A nanobody against a bacterial polymerase beta nucleotidyltransferase domain-containing protein

Target sequence: MTTEQQIVATFLPFAPEKIILFGSQAHGGNDEFSDIDLIIVYKTEKRFMDRLRDLYMAWNFSKAVDILAYTPDEFNMMIRENPFIQDAVANGKTLYARPH

Starting nanobody, numbered sequentially along the chain: DVQLVESGGGSVQAGGSLRLSCAASGKTSDIDIMGWFRQAPGKEREGVAAGFTDSDGTYYADSVKGRFTVSLDNAENTVYLQMNSLKPEDTALYYCAAKSLGGLYYSGRRNYEYWGQGTQVTVSS

In silico complex, binder last:
């Protein structure tokens, strides 16, 4: 099972709309850290930090990871207004997108 | 900046116990997660145990569940790892790690990660 398959399997129970891998792992993962950078978009009423607690608990700390956890509305705002998220989405790899 | 200093490593016979400590100093108010990773020679670094500084949430690698306990002392900015029923397979360099989780707006910087220099644990059969 690849790292990308493990990412999707880990977070699929949260019913995500989208999972995006970005940063060095999206481009072949050859930096000194090989950190995993993720945007996870899913519907939730939880506060941002509480989402992160849930997601980090699910990941089980097996590898270093950075997670950005947005609701769909927040994600839509970020892709309109935040140049760093715009860049991450444009140059990142969509690992999962929920079918409509 | 945050500095992490590990202590408590050493050599022990299989079945024995060790307790690791990691004290954080500096801008520790930003730390949201503290925990432990380990790396044996020729293997990838793996997560061992971690906890959140503002809640009771903890998690453990499957290989250490029931044997290791992570705990945090927020007043002392210190994370502990109690290691019981040690096995030769637990032999590794153990690293303290701390992570600051970012807010809603991403500014193009990674969430800060801080690492100690490591403390050696050796378990002989």
């Amino acid at each position: 099972m690849t790292t990308e398959q493990q990412i999707v399997a880990t977070f699929l129970p949260f019913a995500p709309e989208k999972i995006i891998l970005f940063g060095s792992q999206a481009h072949g993962g050859n930096d000194e850290f090989s950190d995993i950078d993720l945007i996870i978009v899913y519907k939730t009423e939880k506060r941002f930090m509480d989402r992160l607690r849930d997601l980090y608990m699910a990941w089980n700390f097996s590898k270093a990871v950075d997670i950005l956890a947005y609701t769909p509305d927040e994600f839509n705002m970020m892709i309109r207004e935040n140049p760093f998220i715009q860049d991450a989405v444009a140059n990142g790899k969509t690992l999962y997108a929920r079918p409509h | 900046d945050v500095q992490l200093v590990e202590s408590g490593g050493g050599s022990v016979q299989a079945g024995g116990s060790l307790r690791l400590s990691c004290a954080a100093s500096g801008k520790t108010s930003d730390i949201d997660i503290m925990g432990w990773f380990r790396q044996a020679p020729g293997k990838e670094r793996e997560g061992v145990a971690a906890g959140f500084t503002d809640s009771d949430g903890t998690y453990y690698a499957d290989s250490v569940k029931g044997r290791f306990t992570v705990s945090l002392d927020n007043a002392e900015n210190t994370v502990y790892l109690q290691m019981n029923s040690l096995k030769p397979e637990d032999t590794a360099l153990y690293y303290c790690a701390a992570k600051s989780l970012g807010g809603l707006y991403y500014s193009g910087r990674r969430n800060y990660e801080y690492w100690g220099q490591g403390t050696q644990v050796t378990v002989s059969s």

All structures and changes in binding described here were computed, and none was checked by measurement.

1. When Ser107Val/Glu113Gln was introduced, the predicted complex was much tighter, and this variant became the working design. In CDR3, Glu113 had sat near the target's Asp35 and Asp66, whereas neutral Gln113 made no steady contact, so relief of charge repulsion is a plausible cause. Val107 only brushed the target's Asn82 and, like the serine, Phe84. Elsewhere, binder Tyr60 gained a backbone hydrogen bond to target Phe61, while binder Trp115 lost contact with target Phe33.

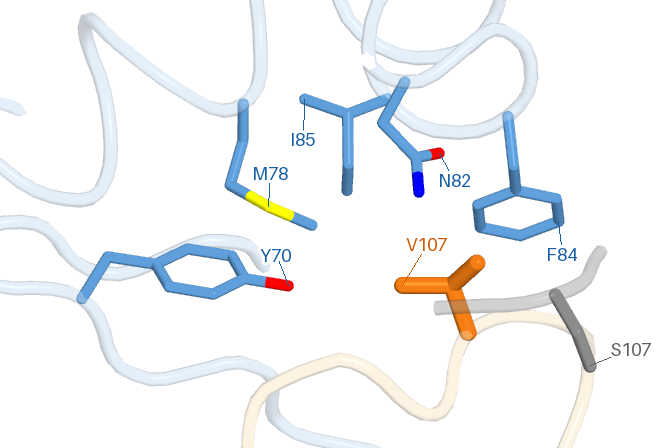
Ser107Val near the target's Asn82 and Phe84, with the old side chain gray, the new one orange and target residues blue. In every panel, a dashed line is a polar contact in that particular model; only those that persist from model to model count as bonds in the text.

2. The binder with Asp32Trp/Gly57Pro/Asn111Gly was predicted to fall far short of the working design. Asp32 in CDR1 had rested against the target's Met49, Gly57 in CDR2 had grazed Met57, and Asn111 in CDR3 had met Asp35. The variant could not be placed reliably, so its contacts were unknown. Proline and glycine may both have disturbed loop shape.

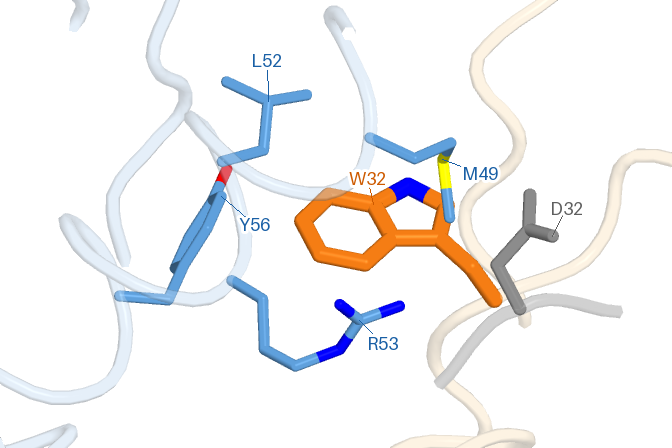
Asp32Trp beside the target's Met49, Leu52, Arg53 and Tyr56.

3. Given Phe52Tyr/Tyr105Phe/Gly108Arg, the binder was expected to bind far worse, and no dependable complex emerged. Phe52 in CDR2 had lain against the target's Arg53 and Tyr56. In CDR3, Tyr105 had covered target Met77 and Met78, and Gly108 had skimmed Phe84. The aromatic exchanges only added or removed a hydroxyl, making the bulky, charged arginine a reasonable suspect, though it was not tested alone.

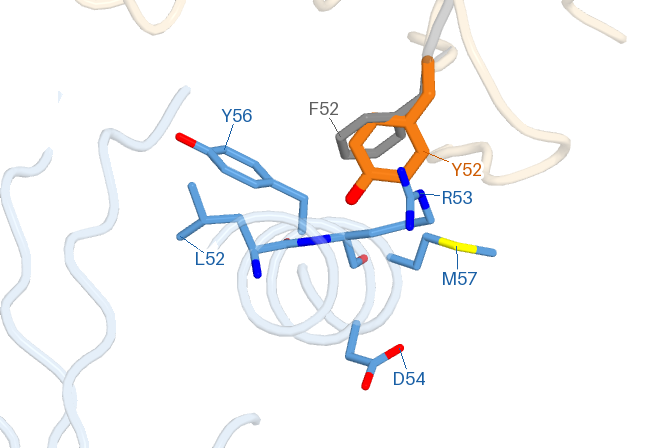
Phe52Tyr laid onto the earlier design's pose, near the target's Arg53 and Tyr56.

4. For Leu104Gly/Asn111Glu, computed affinity was greatly diminished, and the binding mode became uncertain. Leu104 in CDR3 had nestled among the target's Phe48, Tyr70 and Glu74, packing that glycine cannot supply. Glu111 also put an acid at a position that had touched target Asp35. Either could have been costly.

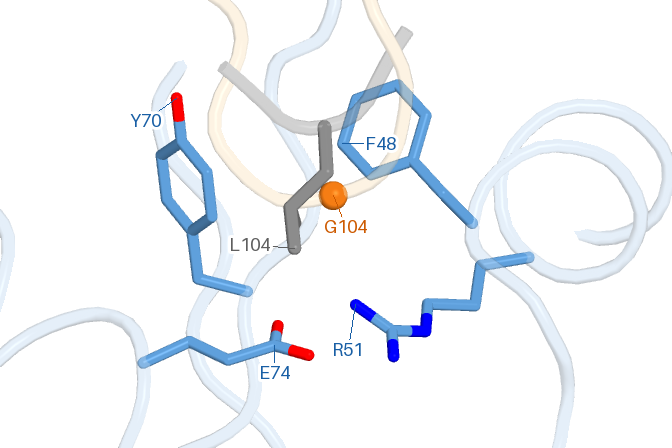
Leu104Gly among the target's Phe48, Arg51, Tyr70 and Glu74.

5. Following Lys99His/Gly103Trp, the target was predicted to be bound far worse, with no trustworthy pose. Lys99 in CDR3 had formed a salt bridge with the target's Asp66 and hydrogen bonds to Tyr56 and the Val65 backbone. Histidine, shorter and mostly neutral, would probably not sustain that network. Tryptophan added considerable bulk where Gly103 had just reached target Phe48.

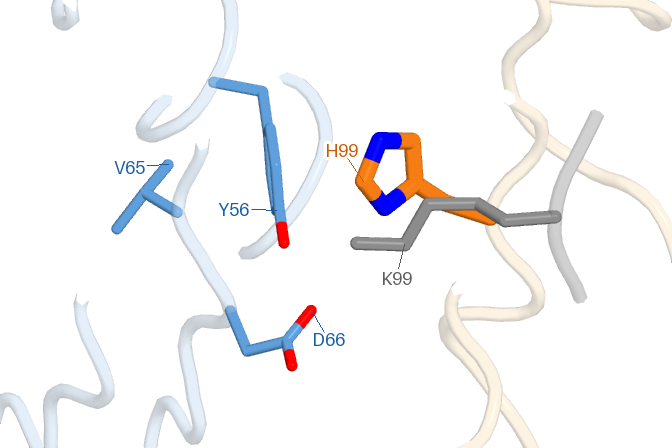
Lys99His beside the target's Tyr56, Val65 and Asp66.

6. Asp54Asn/Asn111Ser/Tyr112Phe brought an improvement in predicted affinity, and this variant became the working design. Asn54 in CDR2 gave up the aspartate's salt bridge to the target's Arg53. Ser111 only lightly touched target Asp35 and Asp66, where asparagine had pressed against Asp35, and Phe112 kept the tyrosine's contact with target Phe61. Binder Arg110 also lost a salt bridge to target Asp66. These contacts did not explain the gain, but they suggested that neither bridge was essential.

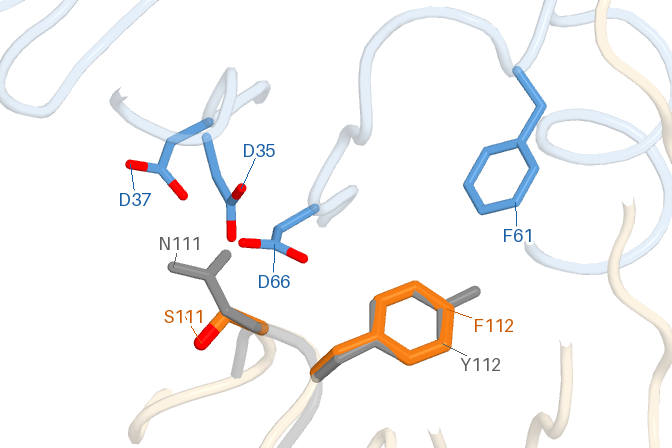
Asn111Ser/Tyr112Phe with the target's Asp35, Asp37, Phe61 and Asp66.

7. With Tyr59Ile/Ser111Arg, the modelled complex was much weaker. Arg111 did form a salt bridge with the target's Asp37, but the smaller Ile59 in CDR2, while still touching target Tyr56 and Phe61, lost Met57. The binder's framework also lost backbone hydrogen bonds from Gly47 to target Ser62 and from Tyr60 to target Phe61, along with Ala61's contact with Ser62. The new ion pair apparently could not repay this loosening.

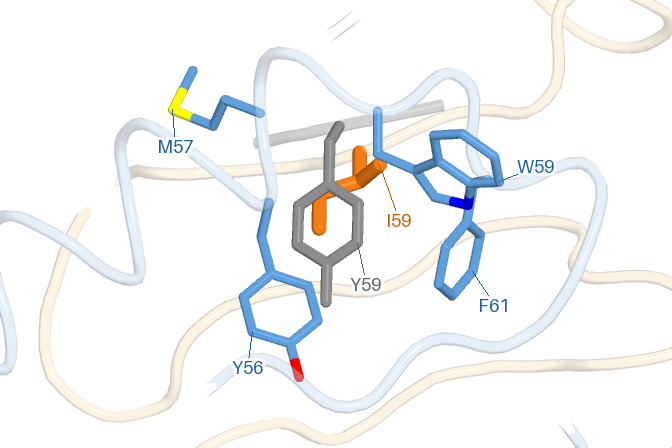
Tyr59Ile against the target's Tyr56, Met57 and Phe61.

8. The binder carrying Ser55Glu/Gly57Ser/Tyr105Ile badly underperformed the working design in the prediction and found no convincing placement. In CDR2, Ser55 and Gly57 had both been in glancing contact with the target's Arg53, so a glutamate there had a potential partner. Losing the broad Tyr105 ring over target Met77 and Met78, or the backbone freedom of Gly57, may have mattered more.

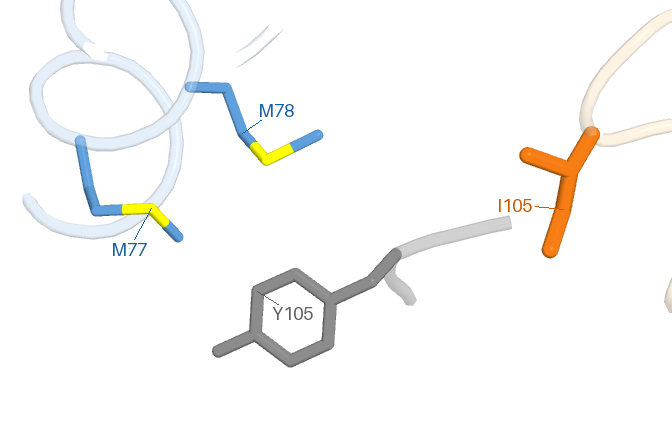
Tyr105Ile laid onto the earlier design's pose, by the target's Met77 and Met78.

9. Given Gly103Asn/Tyr106Asp, the binder was expected to bind about as well as before, and the working design was kept. Asn103 brushed the target's Phe48 just as glycine had. Tyr106, also in CDR3, had touched target Leu68, Asn82 and Phe84 in the starting complex but had no steady partner in the working design, and neither did Asp106. That probably explains why so drastic a chemical change was tolerated.

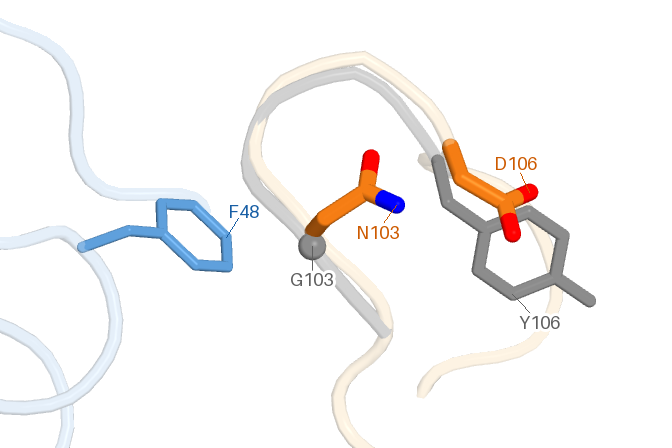
Gly103Asn/Tyr106Asp with the target's Phe48.

10. For Leu104Pro/Val107Tyr, predicted affinity dropped sharply, and the pose was unresolved. Proline would restrict the CDR3 backbone and, like glycine earlier, lack leucine's reach toward the target's Phe48, Tyr70 and Glu74. Tyrosine may also have been too large where Val107 had grazed target Asn82 and Phe84.

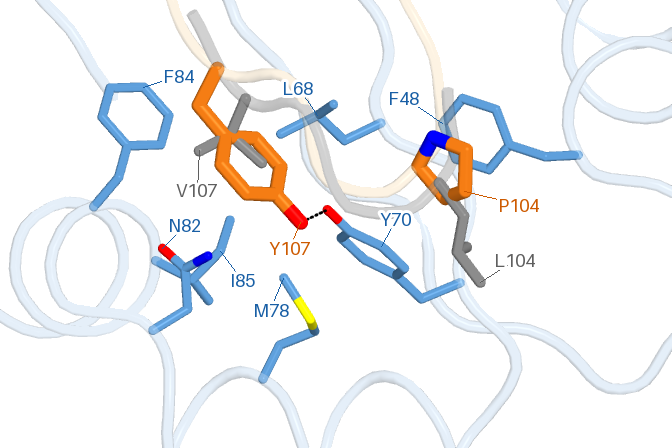
Leu104Pro/Val107Tyr near the target's Phe48, Tyr70, Asn82 and Phe84.

11. After Ile33Asp/Phe52Leu/Gly57Ser, computed binding was far poorer, with no reliable arrangement of the two chains. Ile33 in CDR1 and Phe52 had both leaned on the target's Tyr56, with Phe52 also against Arg53. A carboxylate and the loss of a ring plausibly weakened this cover of the helix, although Gly57 was replaced as well.

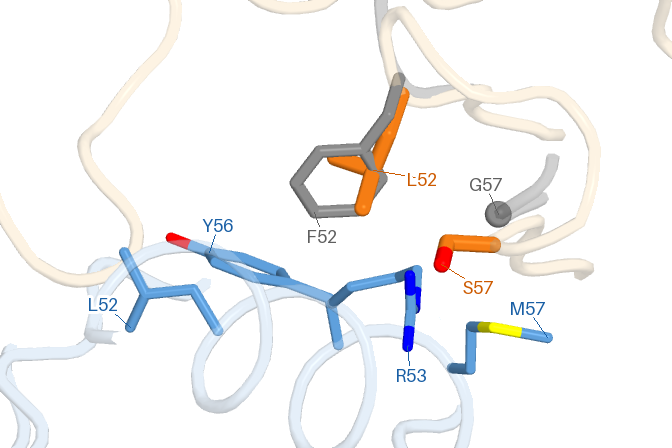
Phe52Leu/Gly57Ser laid onto the earlier design's pose, near the target's Arg53, Tyr56 and Met57.

12. Gly103Trp/Arg110His/Ser111Lys gave a steep decline in predicted affinity and no credible complex. Arg110 in CDR3 had lain against the target's Asp66 and Leu68, which the shorter histidine might not reach. Lysine, although complementary to the target's acids near Ser111, did not rescue the variant. Since position 103 had accepted asparagine, any problem there was more likely tryptophan's size than a need for glycine.

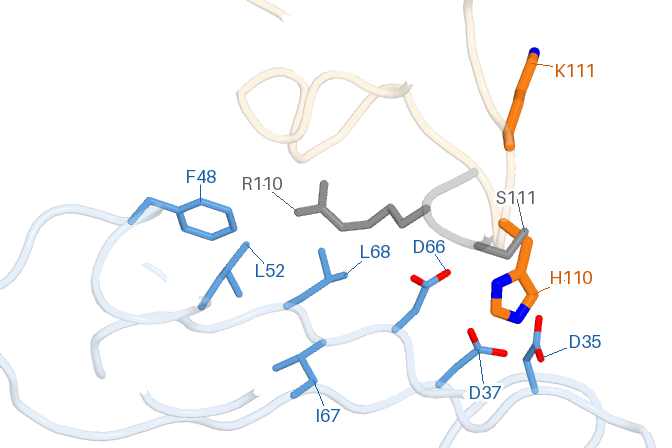
Arg110His/Ser111Lys near the target's Asp35, Asp37, Asp66 and Leu68.

13. When Asp32Lys/Gly57Phe/Ser111Asp was introduced, the predicted complex was much weaker and its geometry uncertain. Lys32 reversed the charge beside the target's Met49, and Phe57 added a ring where glycine had skimmed target Arg53 and Met57. Asp111 risked repulsion from target Asp35 and Asp66. The effects could not be separated.

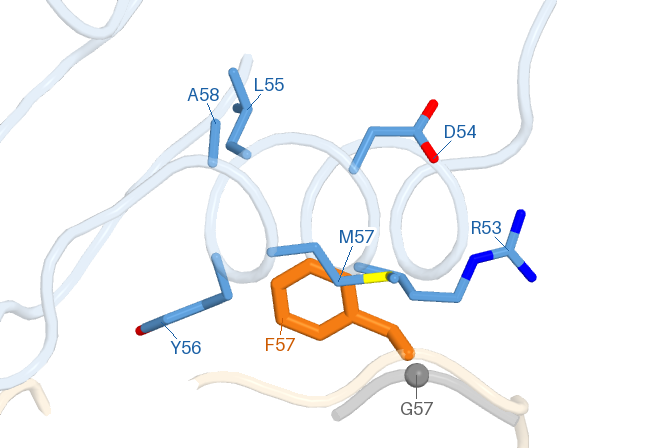
Gly57Phe laid onto the earlier design's pose, beside the target's Arg53, Tyr56 and Met57.

14. The binder with Ala50Val/Gly57Val/Gly102Pro was predicted to do far worse than the working design and could not be positioned with confidence. Ala50 in CDR2 had sat against the target's Phe61, and Gly102 in CDR3 had lightly touched Phe48 and Met49. All the replacements, Val57 included, enlarged very small residues, so crowding or backbone strain seemed likely.

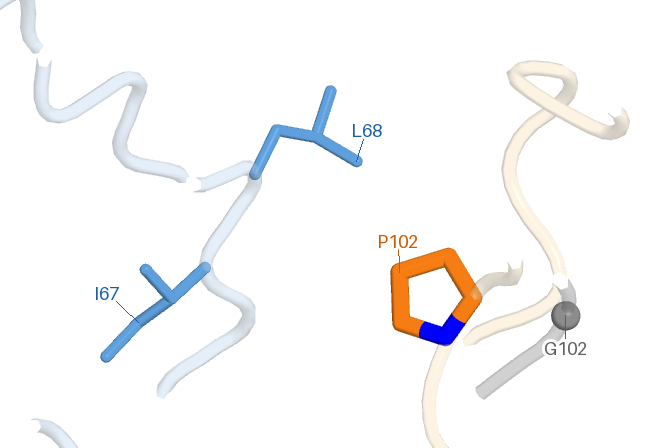
Gly102Pro near the target's Ile67 and Leu68.

15. Given Ile33Leu/Phe52Asp, the binder was expected to bind much less well, and no clear pose was obtained. Leucine preserved Ile33's hydrophobic character beside the target's Tyr56, though not its shape. Aspartate could in principle pair with target Arg53, but it removed the ring that had covered Arg53 and Tyr56, probably the greater disruption.

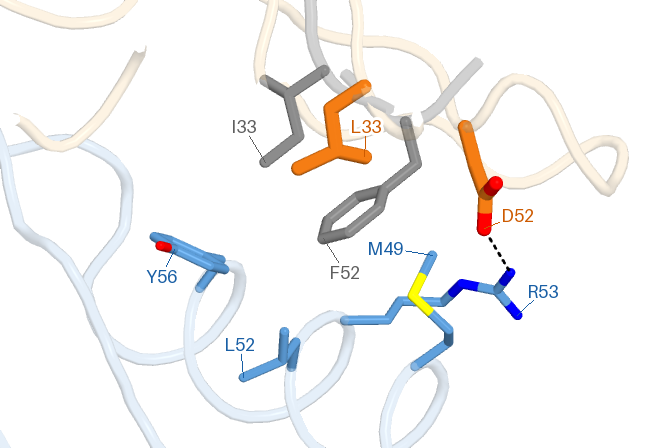
Ile33Leu/Phe52Asp beside the target's Met49, Leu52, Arg53 and Tyr56.

16. For Lys99Gly/Leu101Phe/Ser111Glu, computed affinity was severely reduced, leaving no dependable model of the contacts. Glycine removed the amine that had engaged the target's Tyr56, Val65 and Asp66, while Glu111 added negative charge near target Asp35 and Asp66. Phenylalanine also enlarged the CDR3 residue Leu101, which had fitted against target Met49, Leu52 and Tyr56.

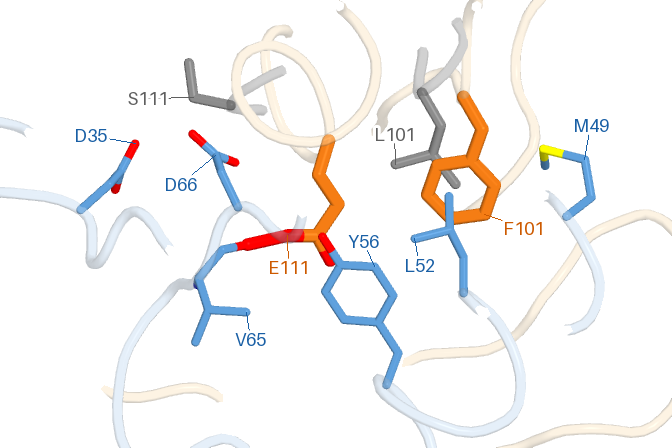
Leu101Phe/Ser111Glu with the target's Asp35, Met49, Leu52, Tyr56 and Asp66.

17. Following Leu101Phe/Arg110Pro, the target was predicted to be bound far worse. Phe101 retained the target's Met49 and Leu52 but lost Tyr56, and Pro110 retained Asp66 but lost Leu68. Binder Phe52 picked up target Met49, yet the unchanged Leu104 came away from target Phe48, Tyr70 and Glu74. This suggested that one or both replacements had displaced CDR3.

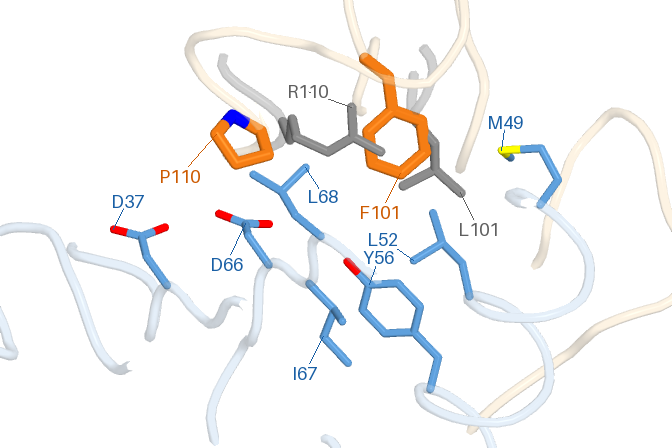
Leu101Phe/Arg110Pro near the target's Met49, Leu52, Tyr56, Asp66 and Leu68.

The best design overall came from round 6 and carried Asp54Asn/Ser107Val/Asn111Ser/Tyr112Phe/Glu113Gln. It was predicted to bind far better than the starting nanobody, with moderate confidence in the interface.

Final sequence: DVQLVESGGGSVQAGGSLRLSCAASGKTSDIDIMGWFRQAPGKEREGVAAGFTNSDGTYYADSVKGRFTVSLDNAENTVYLQMNSLKPEDTALYYCAAKSLGGLYYVGRRSFQYWGQGTQVTVSS

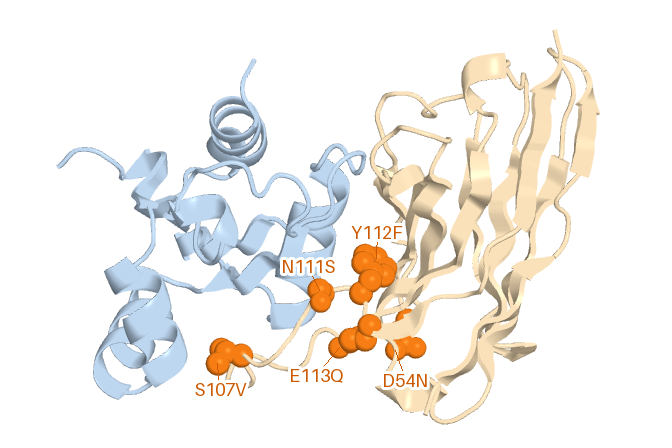
The whole final complex, with the target pale blue, the binder pale orange and side chains that differ from the start as orange spheres.

Because replacements always came in groups, preferences at single positions are inferences. The predictions favor hydrophobic side chains fitted to the target's helices: leucine at binder position 101 against Met49, Leu52 and Tyr56, leucine at 104 against Phe48, Tyr70 and Glu74, and tyrosine at 105 over Met77 and Met78. Binder Ile33, Phe52 and Tyr59 complete the cover of target Tyr56. Target Phe61 is best left surrounded by binder Phe37, Ala50, Tyr59 and Phe112, with the framework's backbone hydrogen bonds to Phe61 and Ser62 intact.

Near the target's Asp35 and Asp66, the predictions favor keeping binder Lys99 and Arg110, with a small neutral residue at 111 and glutamine at 113. Every variant with a charge of either sign at 111, or without glycine at 57, fared badly, whereas 103 and 106 tolerated asparagine and aspartate, respectively. The modelled results argue against prolines in the binding loops, large side chains in place of glycines, and giving up packing for a possible salt bridge.